# Shaping a minibinder for a phage transcriptional regulator

Our target is a transcriptional regulator from an unclassified Efquatrovirus, possibly just one domain of it.

Here is the target: MHYKWTEKGTDSNKDYHFIMWHEEEYDDVVVRCTYGNGSIGSYSTQKIFSKGEERYIYDELDKMKERLYEWSHK

And here is our starting binder, 93 residues long: MSKKSSREVEIMLIFIDDGNEDVLEIPPEADKLTKHQKRLVKEFVREHLEEAKKNGIKVLAVIKDGEKETIKLFEPDEIEEARKYLDEVIESL

Predicted starting complex, target first:
Amino acid sequence: MHYKWTEKGTDSNKDYHFIMWHEEEYDDVVVRCTYGNGSIGSYSTQKIFSKGEERYIYDELDKMKERLYEWSHK
Amino acid sequence: MSKKSSREVEIMLIFIDDGNEDVLEIPPEADKLTKHQKRLVKEFVREHLEEAKKNGIKVLAVIKDGEKETIKLFEPDEIEEARKYLDEVIESL
Repeated sequence: MHYKWTEKGTDSNKDYHFIMWHEEEYDDVVVRCTYGNGSIGSYSTQKIFSKGEERYIYDELDKMKERLYEWSHK
Repeated sequence: MSKKSSREVEIMLIFIDDGNEDVLEIPPEADKLTKHQKRLVKEFVREHLEEAKKNGIKVLAVIKDGEKETIKLFEPDEIEEARKYLDEVIESL
């Protein structure tokens, strides 16, 4: 099962688009995030969380957003 | 399993289309990736390379491995070469 959600970006017409899923056979959680407005100029990253790292996911999601925001503004 | 020390390798792909840029980042990981995790990274990269090929977009690959930095530019007709190169980089992680 893939979980998808959107968070409002700091820039008025850009959003953070998340997709997260569990790789059950390997017990990994994968998160992808794209920052953009659905057109040109998007910034994407992926993070893999091994078993036991779930308690840090919220902090890591914030870091992913910060990283993408930095790239979108140099 | 104890975590092993690993090299911090960062992969950045910059998709350049006439004054516009899309950026894909694979951040460095503290631990060595498993075979399955390497497959997940390769699929993420391949999805974006396919879009670049379809849209005639150049790809600038920047690989940082400690103090070493490798930069390669791939024209739209070189995307398969980019894929092979990046597969090798990811396998070395």

The site has a sheet side and a helical side. The target's strands supply E23, D28, V30, R32, I48 and the stretch from S42 to Q46, with Y26 in a loop, while its helical side presents R67 and W71. The binder pairs its second strand with the target's backbone and lays its first helix across the sheet.

All the structures and binding effects we discuss are computed estimates that experiments would have to confirm. Each round makes substitutions in the binder's running best, initially the starting design.

## Round 1: M12K, P27R, Q37I

With M12K, P27R and Q37I applied, predicted binding is sharply reduced. No reliable pose emerges, so we reason from the old contacts. Binder M12 rests on target W71, P27 only grazes the target, and helix residue Q37 hydrogen-bonds to target D28 and S50. Isoleucine cannot make those bonds, and lysine brings charge to an aromatic contact; either could contribute. We keep the starting design.

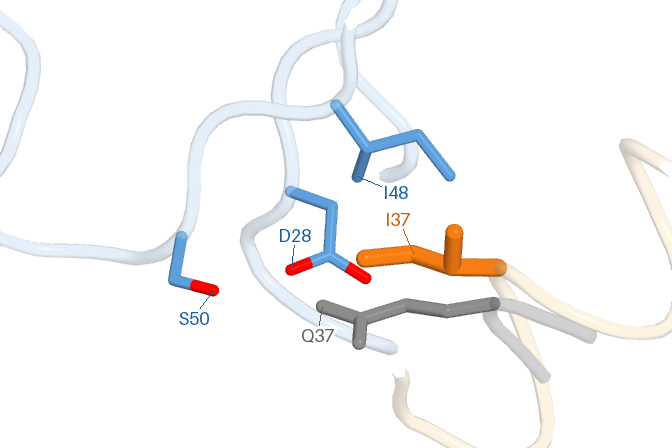
Q37I, overlaid on the earlier pose near target D28, I48 and S50, with the old side chain gray, the new one orange and target residues blue. Each close-up shows one of several predicted models, with close polar atoms joined by dashes; the discussion ignores those that don't recur across predictions.

## Round 2: E29Y, H36N, E47Q

E29Y, H36N and E47Q together yield a binder predicted to be about equivalent to the running best. Binder position 29 trades a salt bridge with target K47 for packing on I48 and a bond to Q46's backbone. In the helix, N36 still touches target Y26 but loses the hydrogen bond to E23, while Q47 holds R32 by a hydrogen bond instead of a salt bridge. Gains and losses may cancel, and we keep none of these.

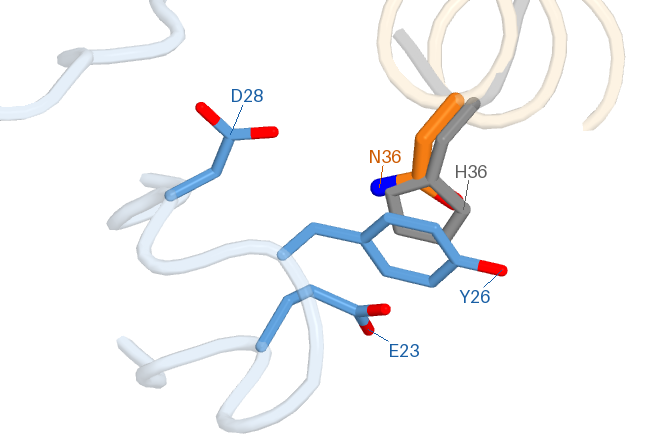
H36N beside target E23, Y26 and D28.

## Round 3: E25L

With E25L installed, the design is expected to prove a superior binder. This strand position keeps its backbone bonds to target S44 and T45. Leucine gives up the salt bridge to R67, as does binder E10, but packs against both R67 and W71. Covering tryptophan's ring and arginine's hydrocarbon stem is apparently worth more than pairing charges. This is our new running best.

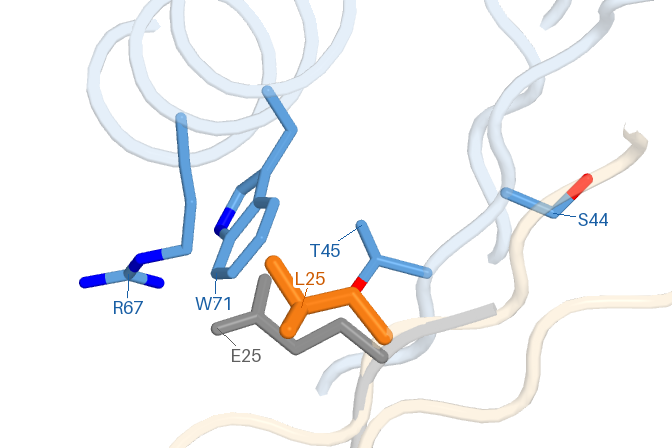
E25L with target S44, T45, R67 and W71.

## Round 4: E21V, L25E, K35E

For the E21V, L25E and K35E variant, predicted affinity declines. Binder E25 regains the R67 salt bridge but loses leucine's packing on R67 and W71. V21 loses a backbone bond to target G41, and position 35 makes no lasting contact either way. Given the previous round, I suspect the reversal at 25. Leucine stays.

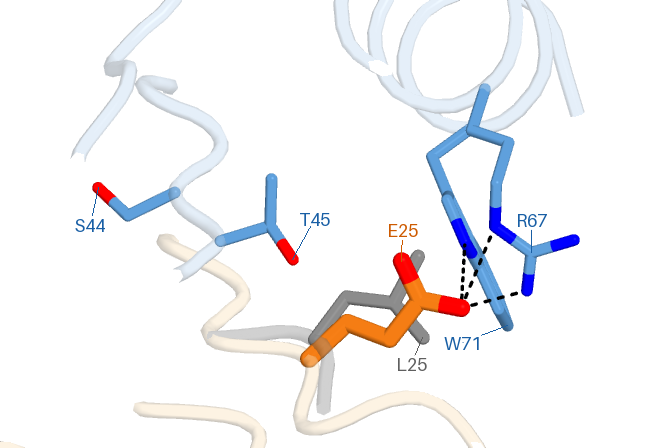
L25E with target S44, T45, R67 and W71.

## Round 5: L25M, V41S, E47D

Here's what L25M, V41S and E47D do to this binder: they lower its computed affinity. Methionine reaches target W71 but no longer packs on R67. In the binder's helix, S41 remains marginal and D47 preserves the R32 salt bridge, while Q37 loses hold of target D28. Leucine's branched shape may fit better, though we can't separate the causes. The running best stands.

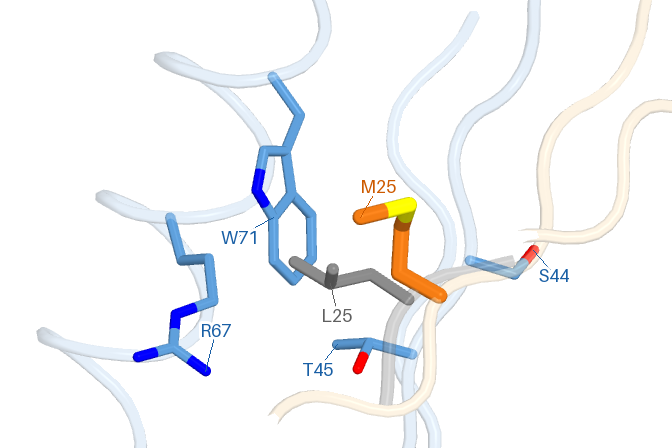
L25M with target S44, T45, R67 and W71.

## Round 6: V23L, F44R, E47I

With V23L, F44R and E47I applied, binding is presumably much weaker, and no trustworthy pose is found. Binder V23 had packed on target Y43, F44 had covered R32 and the S44 to Q46 stretch, and E47 had paired with R32. Putting a positive charge beside that arginine while removing its acidic partner is plausibly costly. We discard the variant.

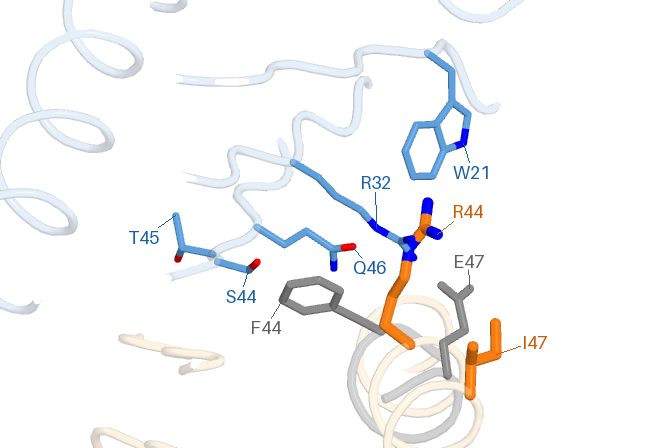
F44R and E47I, overlaid on the earlier pose near target W21, R32, S44, T45 and Q46.

## Round 7: V23A, L40V, V41T

V23A, L40V and V41T, applied together, yield a tighter binder in the prediction. Binder A23 keeps the strand pairing and touches target W71 as well as Y43. V40 leaves target E23 but stays on V30 and I48, its backbone bond shifting from Q46 to R32. T41 adds a hydroxyl that bonds to Q46. Perhaps the helix now sits more snugly; we carry all three forward without crediting any one.

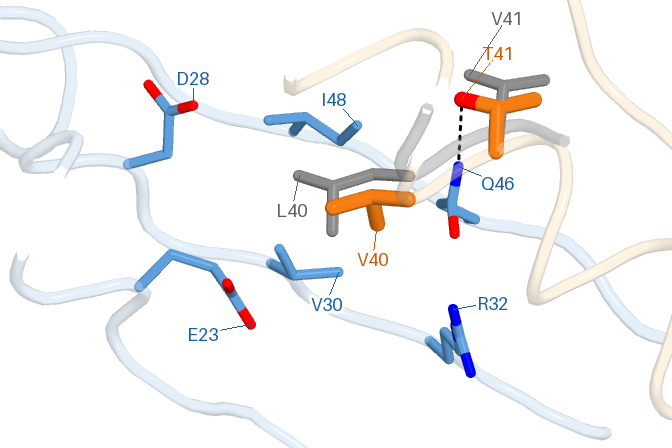
L40V and V41T among target E23, D28, V30, R32, Q46 and I48.

## Round 8: M1G, E21V, I26L

With M1G, E21V and I26L installed, we expect a roughly equivalent binder. Binder position 1 has no steady contact, position 21 only brushes target G41 and S42 before and after, and L26 just reaches Q46. Such peripheral changes seem to matter little, and we leave them behind.

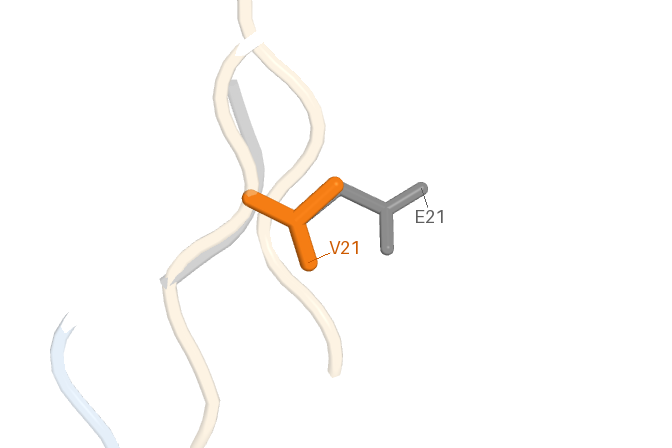
E21V, with no target residue near enough to draw.

## Round 9: E10N, R39A, F44L

For the E10N, R39A and F44L variant, computed affinity falls steeply, with no dependable pose. In the running best, binder E10 has no stable contact and R39 only skims target Y26, whereas F44 lies across R32, S44, T45 and Q46. That makes losing the broad aromatic ring the likeliest cause. We retain F44 and the rest of the running best.

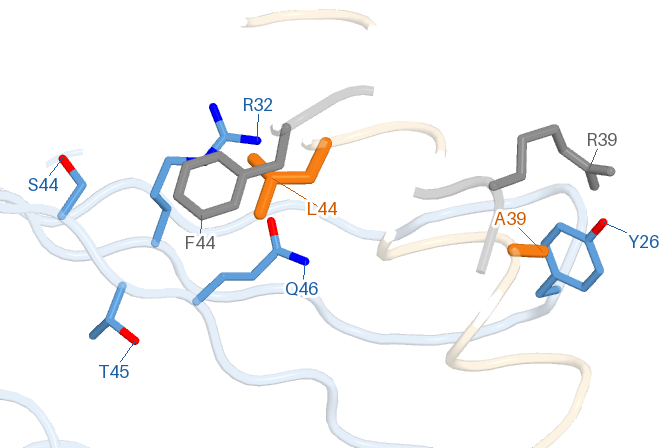
F44L and R39A with target Y26, R32, S44, T45 and Q46.

## Round 10: M1G, M12I, D22S

Here's what M1G, M12I and D22S do: they raise predicted affinity. Binder G1 stays out of contact, and I12 packs on target W71 as methionine did. S22 gives up aspartate's hydrogen bond to the target's S42 backbone, leaving only light contact, while L24 gains packing on S44. The contacts don't clearly explain the gain, though a neutral residue may be easier to accommodate at the strand edge. All three go forward.

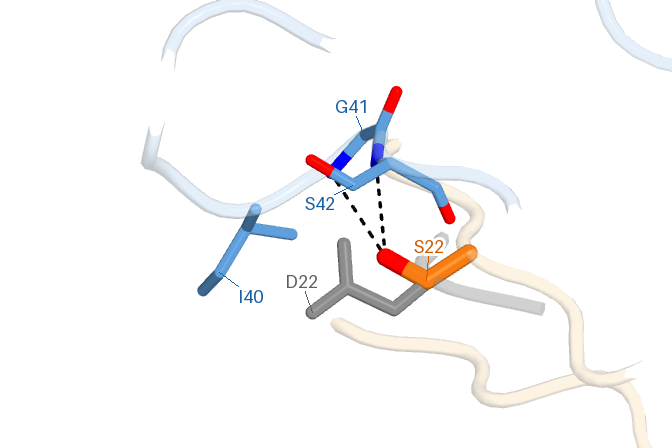
D22S beside target I40, G41 and S42.

## Round 11: E10S, S22D, T41I

With E10S, S22D and T41I applied, modelled binding is greatly reduced. Binder E10, which had regained its salt bridge to target R67, loses it as serine. D22 restores the bond to S42's backbone. I41 exchanges the hydrogen bond with Q46 for packing on I48, and L25 slips off R67. The lost polar contacts may outweigh the gains, and the running best stays.

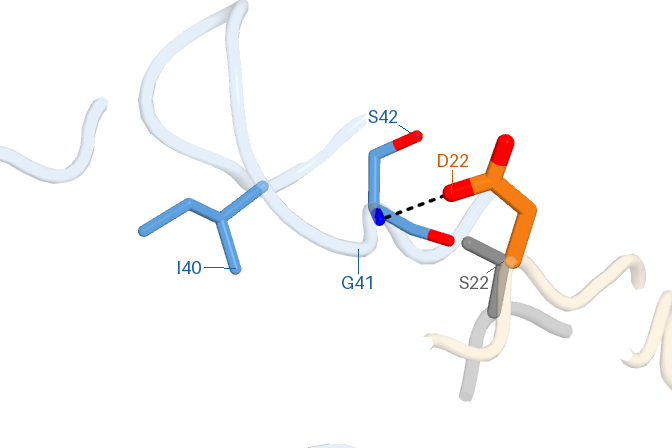
S22D beside target I40, G41 and S42.

## Round 12: S22D, H36R, E47L

S22D, H36R and E47L yield what is predicted to be a far looser binder. Binder D22 again bonds to the target's S42 backbone. R36 keeps target Y26 but loses E23, despite their opposite charges, and L47 abandons R32. Round 2 tolerated losing the E23 bond, so I lean toward the unpartnered R32 or the aspartate's return as causes. Nothing carries forward.

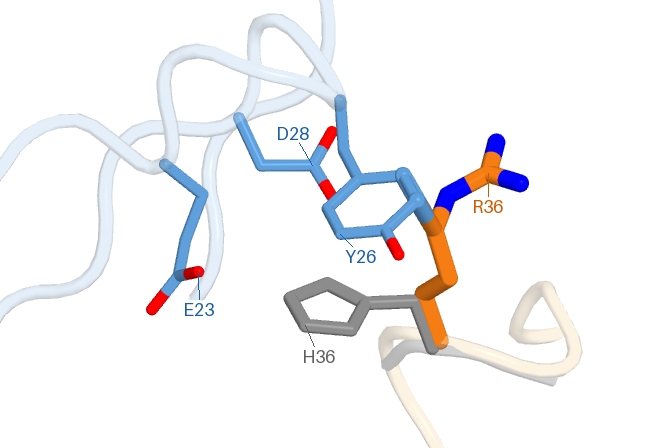
H36R beside target E23, Y26 and D28.

## Round 13: N20D

With N20D installed, the design should prove a comparable binder, by the prediction. This binder loop residue packs on target I40 in either form. The shapes are similar and the added charge seems to matter little, so we stay with asparagine.

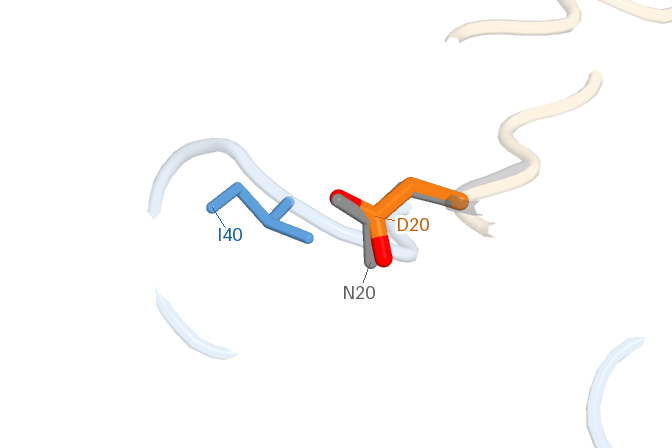
N20D next to target I40.

## Round 14: I12L, A23Y, L25D

For the I12L, A23Y and L25D variant, expected affinity drops. Binder L12 still meets target W71, and Y23 adds W71 to its Y43 contact. D25 keeps touching W71 but replaces packing on R67 with a salt bridge. An acid at 25 again accompanies a loss, although tyrosine's bulk could share the responsibility. We keep the running best.

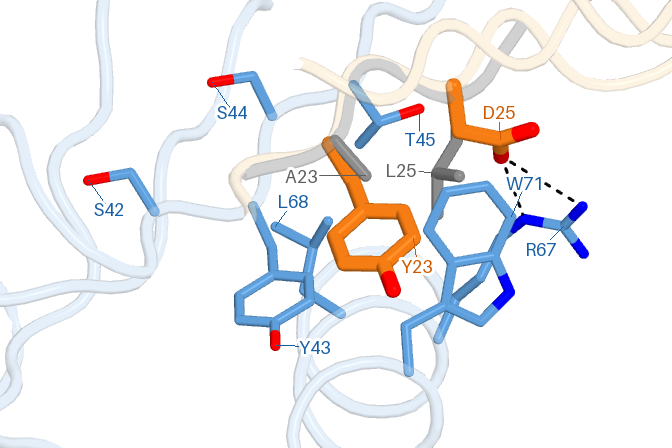
L25D and A23Y with target S42, Y43, S44, T45, R67, L68 and W71.

## Round 15: A23V, I26L, P28L

Here's what A23V, I26L and P28L do: they strengthen predicted binding. Valine, well suited to strands, keeps the backbone pairing and reaches target W71 alongside Y43. Binder L26 grazes Q46, and position 28 stays out of contact. Binder R39 gains a hydrogen bond to target Y26, while E29 loses its bridge to K47 and D31 moves away from the like-charged E53. Any of these could help, and we adopt all three substitutions.

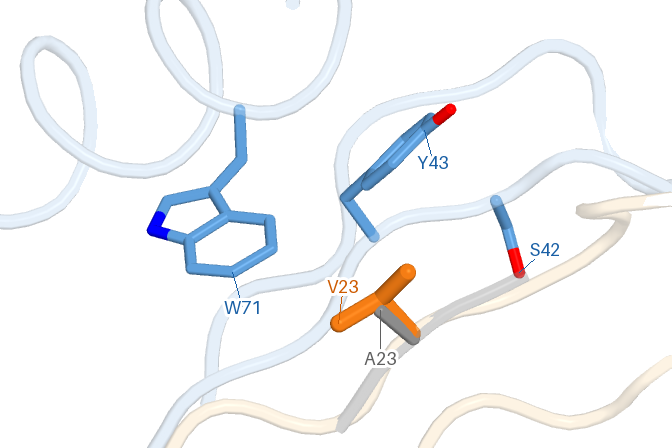
A23V with target S42, Y43 and W71.

## Round 16: V23I, H36L, R39F

With V23I, H36L and R39F applied, binding is presumably far weaker. Binder I23 makes the same contacts as valine. In the helix, however, L36 loses target E23, keeping only Y26, and F39 loses the hydrogen bond to Y26. Making both positions hydrophobic probably suits this polar patch poorly. The running best is unchanged.

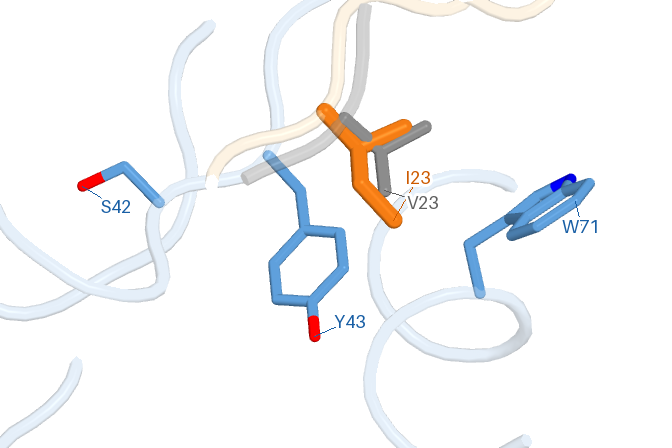
V23I with target S42, Y43 and W71.

## What this target wants

The best design overall comes from round 15, and is predicted to bind far better than the start, with a confidently modelled interface. It carries M1G, M12I, D22S, E25L, I26L, P28L, L40V and V41T, with position 23 back at valine.

Here is its sequence: GSKKSSREVEIILIFIDDGNESVLLLPLEADKLTKHQKRVTKEFVREHLEEAKKNGIKVLAVIKDGEKETIKLFEPDEIEEARKYLDEVIESL

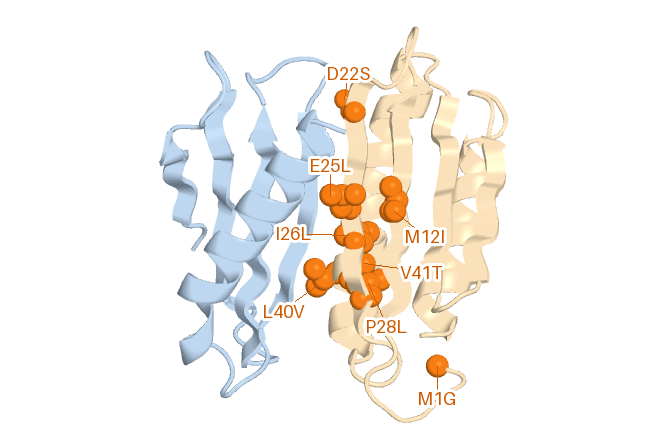
The final complex, with the target pale blue, the binder pale orange and side chains that differ from the start as orange spheres.

So what do the predictions favor? First, a binder strand paired with target S42 through T45, with hydrophobic side chains facing Y43, R67 and W71. Leucine at binder position 25 has the clearest support, having been tested alone. Valine at 23 and isoleucine at 12 join it around W71, with a small, neutral serine at 22.

Second, they favor a helix with a hydrophobic center and polar edges. Binder V40 covers target V30 and I48, and F44 lies on R32 and Q46. Around them, the binder's H36 bonds to the target's E23, Q37 to D28 and S50, R39 to Y26, and T41 to Q46, while E47 pairs with R32.

The predictions disfavor an acid at binder position 25. More tentatively, since these changes came in groups, they argue against restoring aspartate at 22, replacing F44, or putting hydrophobic side chains in place of the helix's polar contacts.